# Tuning a minibinder against a glyoxalase-like protein

The target is a glyoxalase-like domain-containing protein from Gammaproteobacteria: MERFPDIEIYLAVADVDAITQWLRQALDDNTLTLNRAGKGIWRGRTTDAERSIGIMLVERAADGYASLWFDCDATPWLRDADCARDAARELGCEARCSLGGWQPGDDPDRFWQVTPDGRESTIEWPDSGR

The starting design is an 81-residue minibinder: QRIIVRLSNPGRVRLFDADDGALIHARVRAWREADLLKVRARLQDGRRLEVSFDPATRAPTATLDGRPVSAYAEGDRIYVE

In silico complex, binder last:
Amino acid sequence: MERFPDIEIYLAVADVDAITQWLRQALDDNTLTLNRAGKGIWRGRTTDAERSIGIMLVERAADGYASLWFDCDATPWLRDADCARDAARELGCEARCSLGGWQPGDDPDRFWQVTPDGRESTIEWPDSGR
Amino acid sequence: QRIIVRLSNPGRVRLFDADDGALIHARVRAWREADLLKVRARLQDGRRLEVSFDPATRAPTATLDGRPVSAYAEGDRIYVE
């Protein structure tokens, strides 16, 4: 199973404090902070120089969902879906992620959805364009 | 504004501001139409970026709101101006 070069998930709720507490545990860094870097934009970086992970949270990234991005492959998650599962369970909110792939027949509007109770399914999440 | 469209496997696309390296927040969609790789994203100012890339010739084209803009591929990146 191939490890993704970075991790990105979408979250139905942007609770910055809850996300920070979860990430301190998930990334094993109890000094981690997310600092405001713009309107609705938060940035952090883990403090271990040998495993520096950059983090970006955008509160209203798409259709009211927040986006949470990790800039490297040093996270504990192989793929976006692994992170989405942990987030949904630990934060108690819906999470979504890309299904990825540039293979013929791939549908760019299909995403993976994880509910807070752990149910997973493919959903249609088109760009409204408007 | 100069935009970097970074391509990575498996099928991941990210947008960066070429001047400061910052992630450009957008829900990026990428897919294949025949042998072309297609990318579409709505930028924060509302403009729609569309990129078409032929991996065989490595020739990208790009539009912003349907208007052609300069594009150039190097390595795993497409620079859009």

The target's site offers an acidic patch (Asp6, Glu8, Asp80), a hydrophobic strand surface (Met56, Val58, Trp69), and loops bearing Trp102, Pro108, Asp109 and Asp127. All structures and outcomes here are computed predictions that no measurement has verified.

## Trial 1: Arg29→Tyr and Arg32→Ser

If the starting design acquires these mutations, which way is binding expected to move?

Prediction: Downward, most likely. Binder Arg29 had formed salt bridges with target Asp109 and Asp127, while binder Arg32 lay against target Trp102, Gln103 and Pro104. The variant cannot be placed reliably, and either mutation could be responsible. Both are dropped.

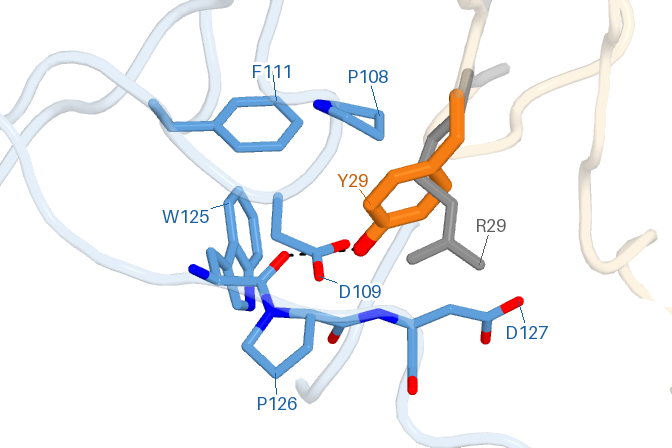
Arg29→Tyr near target Asp109 and Asp127, with the old side chain gray, the new one orange and target residues blue. Each close-up shows one of several predicted models, with close polar atoms joined by dashes; the text follows the consensus of the predictions, so the two can differ.

## Trial 2: Leu23→Pro

Is the Leu23→Pro variant modelled as a stronger binder than the starting design, or a weaker one?

Prediction: A much stronger one. Proline keeps leucine's contacts with target Met56 and Trp69 and adds target Arg43. It may also favor a bend that suits this binder loop. This becomes the working design.

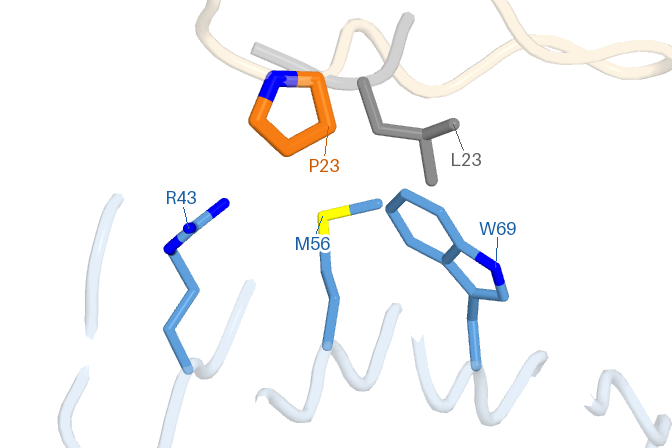
Leu23→Pro beside target Arg43, Met56 and Trp69.

## Trial 3: His25→Phe and Arg32→Met

Which direction does predicted binding move with this pair?

Prediction: Nowhere; it stays about flat. Binder Phe25 retains target Val58 and Ala61 and adds Ser67. Binder Met32 preserves arginine's packing but loses a hydrogen bond to the target's Trp102 backbone. The effects may cancel or both be small, and neither mutation is kept.

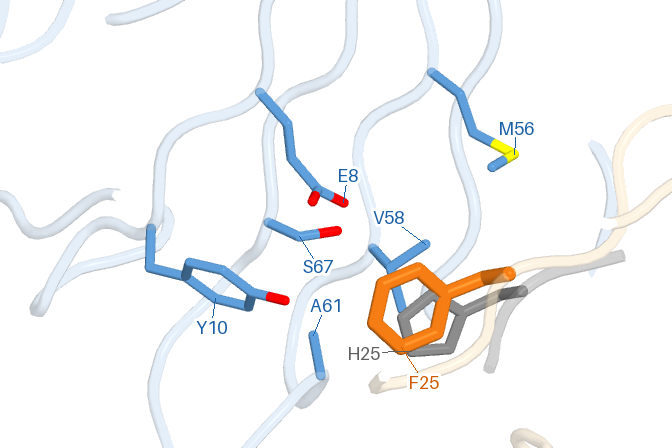
His25→Phe beside target Val58, Ala61 and Ser67.

## Trial 4: Arg12→Gln and Arg14→His

Do these mutations improve computed binding, or are they a liability?

Prediction: They are a serious liability. The arginines, on the binder's second strand, had paired with target Asp6, Glu8 and Asp80. No dependable pose emerges, but largely neutral replacements plausibly suit that acidic patch poorly. The arginines stay.

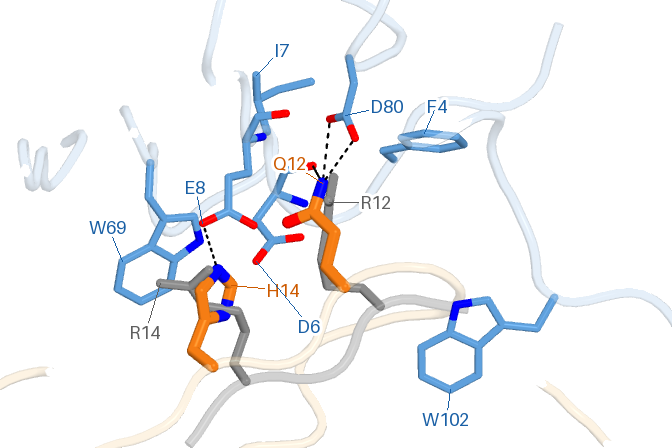
Arg12→Gln and Arg14→His near target Asp6, Glu8, Trp69 and Asp80.

## Trial 5: Pro10→Gly

Frankly, is Pro10→Gly bad news for modelled binding?

Prediction: Yes, binding suffers. The binder loop keeps its backbone hydrogen bond to target Gly101, but without the proline ring it no longer rests on target Phe4. Lost packing or added flexibility could explain the decline. Proline stays.

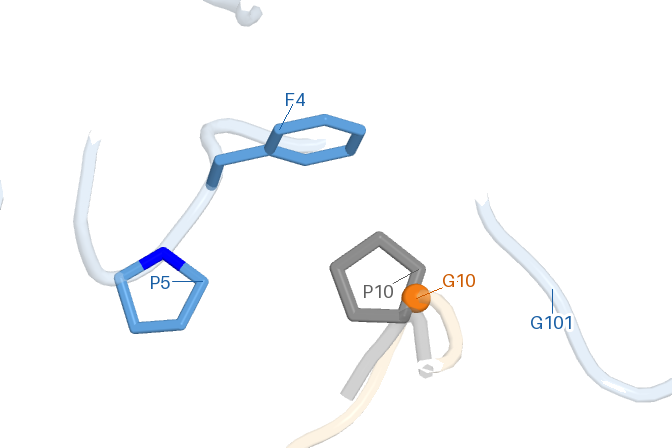
Pro10→Gly beside target Phe4, Pro5 and Gly101.

## Trial 6: Arg29→Tyr

Suppose the working design acquires Arg29→Tyr alone: where would binding go?

Prediction: Sharply downward, most likely. From the binder's third strand, arginine had paired with target Asp109, bonded to the Trp125 backbone and touched Pro108, Phe111 and Asp127. Tyrosine retains only the Asp127 contact, suggesting that a neutral ring cannot sustain this network. It is discarded.

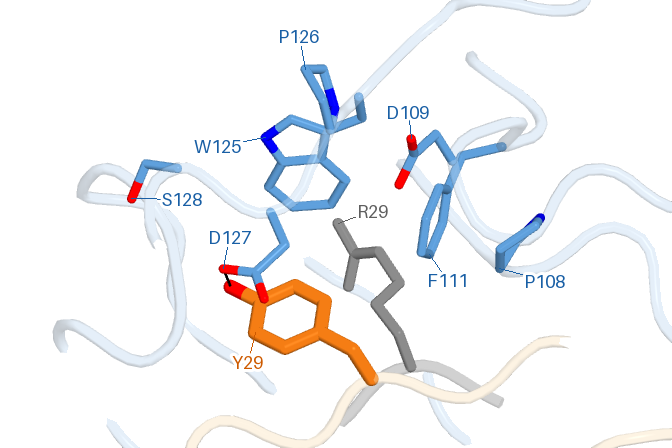
Arg29→Tyr among target Pro108, Asp109, Phe111, Trp125 and Asp127.

## Trial 7: Leu37→Ile and Leu43→Phe

Should we expect a stronger or a weaker binder from this pair?

Prediction: A far stronger binder. Both sit on the binder's fourth strand. Ile37 meets target Trp102 as leucine did, and binder position 43 has no lasting target contact before or after. The contacts do not explain the gain or show which mutation matters. Both join the working design.

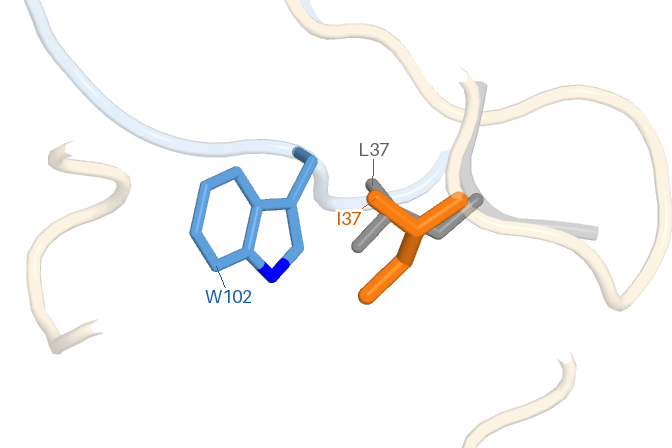
Leu37→Ile beside target Trp102.

## Trial 8: Asn9→Arg and His25→Phe

Which way does computed binding move with these two loop mutations?

Prediction: Upward. Binder residue 9 only grazes target Pro5 in either form. Binder Phe25 again adds target Ser67 to Val58 and Ala61, a mostly nonpolar surface that may suit its ring. Since it brought no gain alongside Arg32→Met, it cannot take sole credit. Both mutations are carried forward.

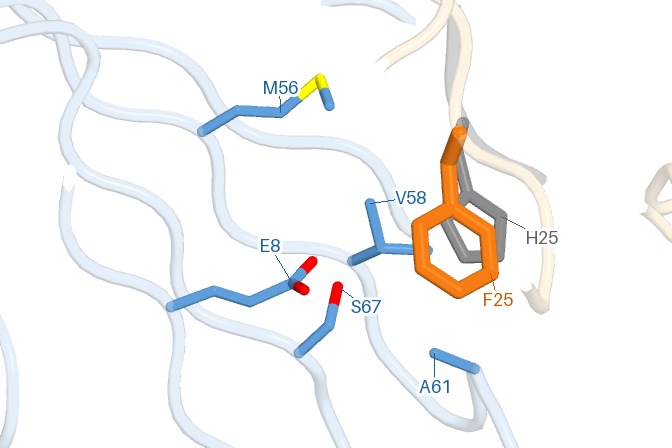
His25→Phe near target Met56, Val58, Ala61 and Ser67.

## Trial 9: Pro23→Ile and Phe25→Ser

Is this pair an asset to predicted binding, or a liability?

Prediction: A major liability. The two binder loop residues had covered the target's hydrophobic surface around Met56, Val58 and Trp69. The variant's placement is uncertain, so an altered bend and the missing aromatic ring are only possible causes. The working design stands.

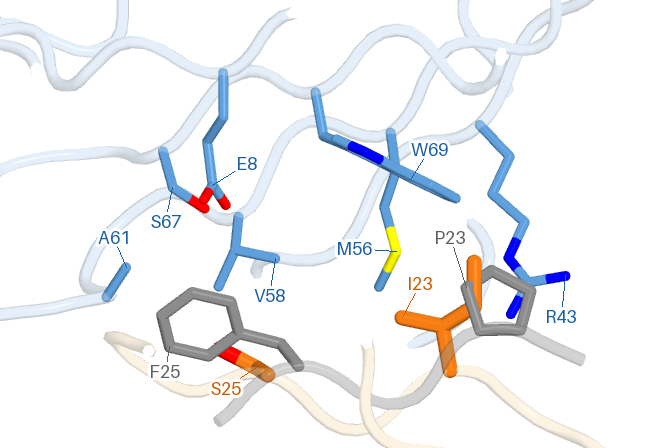
Pro23→Ile and Phe25→Ser near target Met56, Val58 and Trp69.

## Trial 10: Gly11→Asn and Gln44→Glu

Put plainly, do these mutations spell trouble for modelled binding?

Prediction: Yes, it suffers badly. Binder Gly11 had just brushed target Gly101 and Trp102, whereas asparagine engages target Ser98, Pro108 and Phe111 in a shifted pose. Binder Leu7 loses target Trp102, and binder Pro10 loses its bond to target Gly101. Binder position 44 gives up only faint contacts. The original fit may lack room for asparagine, though the pair leaves this unproven. Neither is kept.

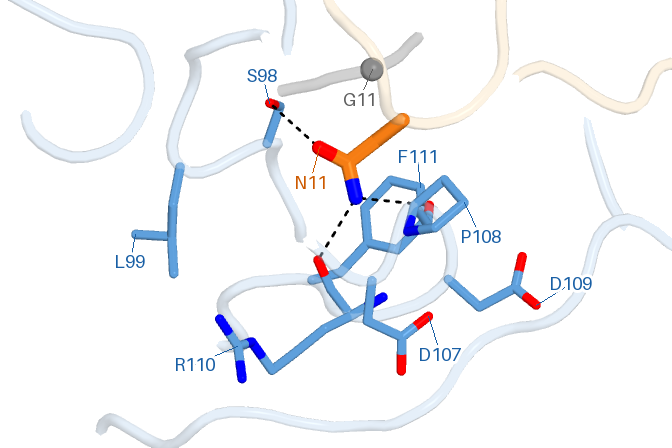
Gly11→Asn near target Ser98, Pro108 and Phe111, with the old binder laid onto the new pose.

## Trial 11: Arg12→Glu and Phe16→Leu

Were the working design to take on this pair, how would binding respond?

Prediction: It would probably fall steeply. Binder Arg12's salt bridges to target Asp6 and Asp80 give way to a negative charge near target Glu8 and Asp80. On the same binder strand, Leu16 loses phenylalanine's contact with target Trp69. Repulsion and lost packing may both contribute, and the pair is dropped.

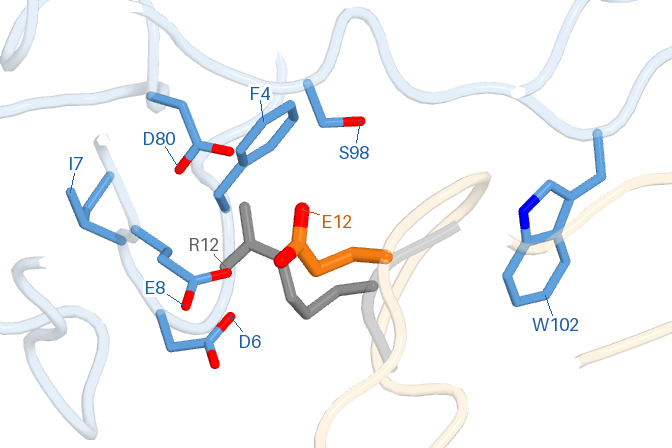
Arg12→Glu beside target Asp6, Glu8 and Asp80.

## Trial 12: Arg12→Lys and Phe25→Asn

Which better describes this variant as modelled: stronger than the working design, or weaker?

Prediction: Much weaker. Binder Lys12 preserves the salt bridges to target Asp6 and Asp80, while the smaller, polar binder Asn25 keeps target Val58 but loses Ala61 and Ser67. That points toward the missing ring, without clearing lysine. Both are set aside.

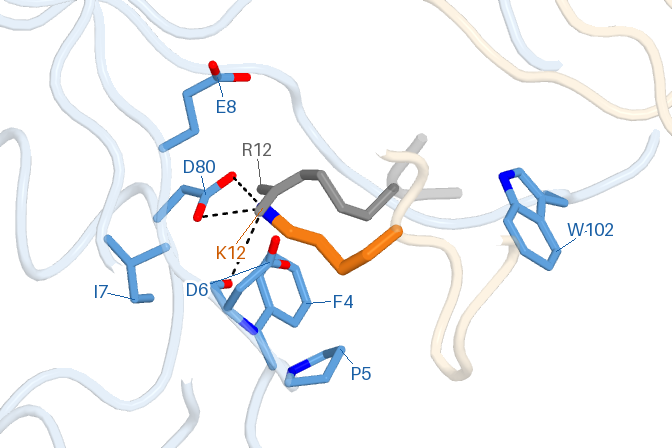
Arg12→Lys near target Phe4, Pro5, Asp6 and Asp80.

## Trial 13: Trp31→Gln and Gln44→Phe

Where does expected binding head with these mutations?

Prediction: Far downward. Trp31, on the binder's third strand, had lain against target Pro108, Ser128 and Arg130, while binder Gln44 hardly reached target Ile41 and Val58. Losing the broad indole ring may be costly, but there is no trustworthy pose to check. Neither mutation is retained.

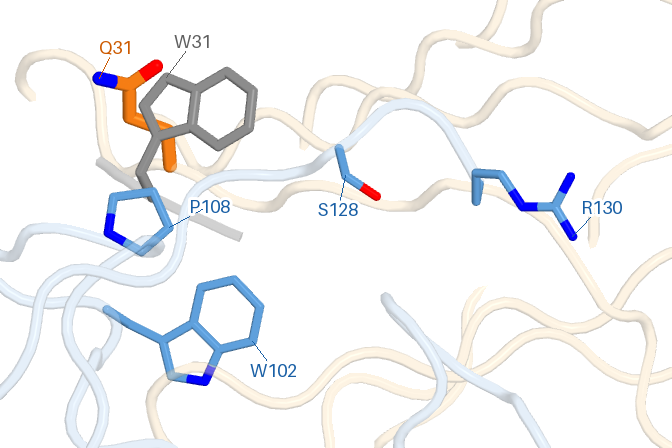
Trp31→Gln among target Trp102, Pro108, Ser128 and Arg130.

## Trial 14: Arg6→Gly and Pro23→Gly

Do two glycines help predicted binding, or hinder it?

Prediction: Neither; they are roughly neutral. Binder position 6 loses its salt bridge to target Asp6. Binder Gly23 trades proline's packing for a hydrogen bond from its backbone to target Arg43. Glycine and proline both suit turns, so loop shape may matter more here than bulk. The working design is unchanged.

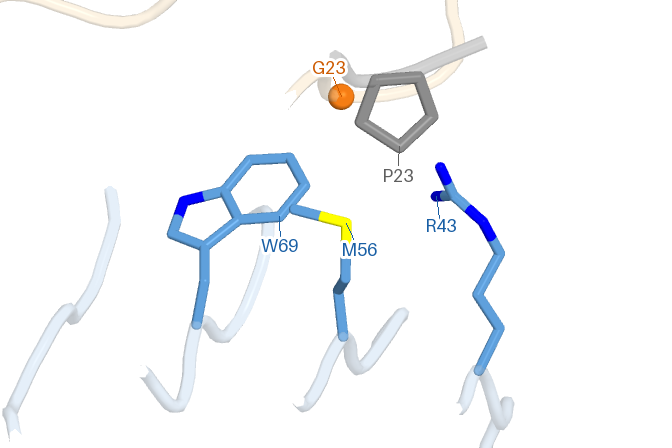
Pro23→Gly beside target Arg43, Met56 and Trp69.

## Trial 15: Arg29→Val

Honestly, is Arg29→Val bad news for computed binding?

Prediction: Yes, it drops greatly. Valine still touches target Pro108 and Phe111, but loses the salt bridge to Asp109 and the hydrogen bonds to the Pro108 and Trp125 backbones. As with tyrosine, packing alone appears insufficient. Arginine stays.

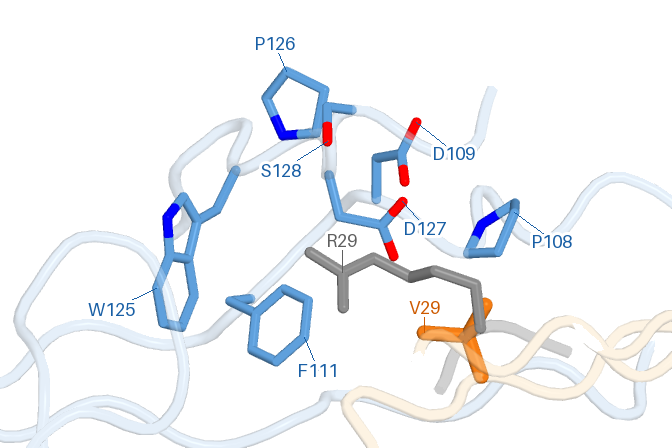
Arg29→Val among target Pro108, Asp109, Phe111 and Trp125.

## Trial 16: Arg27→His and Arg29→Asn

Imagine the working design with both mutations: which direction would binding take?

Prediction: Steeply downward, most likely. Binder Arg27 had paired with target Asp63 and Asp127, and binder Arg29 with target Asp109. The shorter, largely uncharged replacements presumably cannot do the same, although no reliable pose confirms it. Both are discarded.

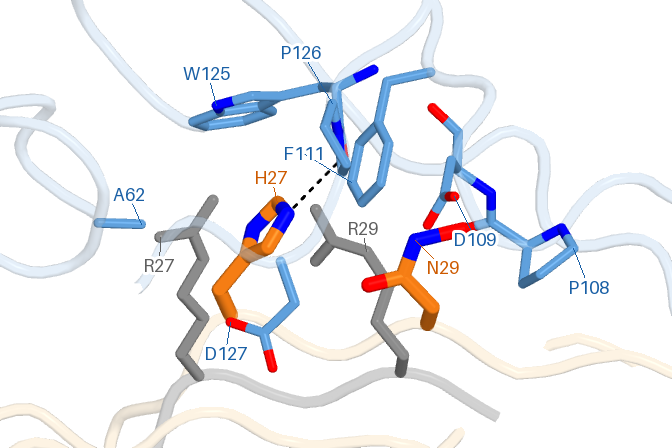
Arg27→His and Arg29→Asn near target Ala62, Asp109 and Asp127.

## The design with Asn9→Arg, Leu23→Pro, His25→Phe, Leu37→Ile and Leu43→Phe

The best design overall comes from trial 8: QRIIVRLSRPGRVRLFDADDGAPIFARVRAWREADLIKVRARFQDGRRLEVSFDPATRAPTATLDGRPVSAYAEGDRIYVE

It is predicted to bind far better than the start, and its interface is modelled with confidence.

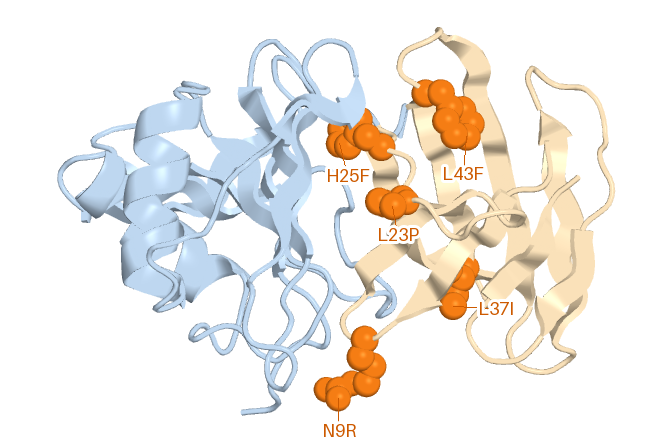
The final complex, with the target pale blue, the binder pale orange and side chains that differ from the start as orange spheres.

The predictions favor positive charge facing the target's acidic residues. Binder Arg29 has the clearest support, as its long side chain reaches both target Asp109 and nearby backbone. Binder Arg12, Arg14 and Arg27 also appear important, on evidence from paired mutations, whereas Arg6 seems more dispensable.

They also favor nonpolar packing: binder Pro10 on target Phe4, binder Phe16 on target Trp69, binder Phe25 on target Val58 and Ala61, and binder Trp31 on target Pro108. Binder Leu7, Val13, Ala30 and Ile37 gather around target Trp102. At binder position 23, proline is preferred to leucine, and glycine may serve too. Ile37 with Phe43, and Arg9 with Phe25, are supported only as pairs.

In the binder, the predictions argue against neutral replacements for Arg29 and against glycine at position 10. More tentatively, they disfavor an acid at 12, a larger residue in place of Gly11, and smaller polar side chains at 25 and 31.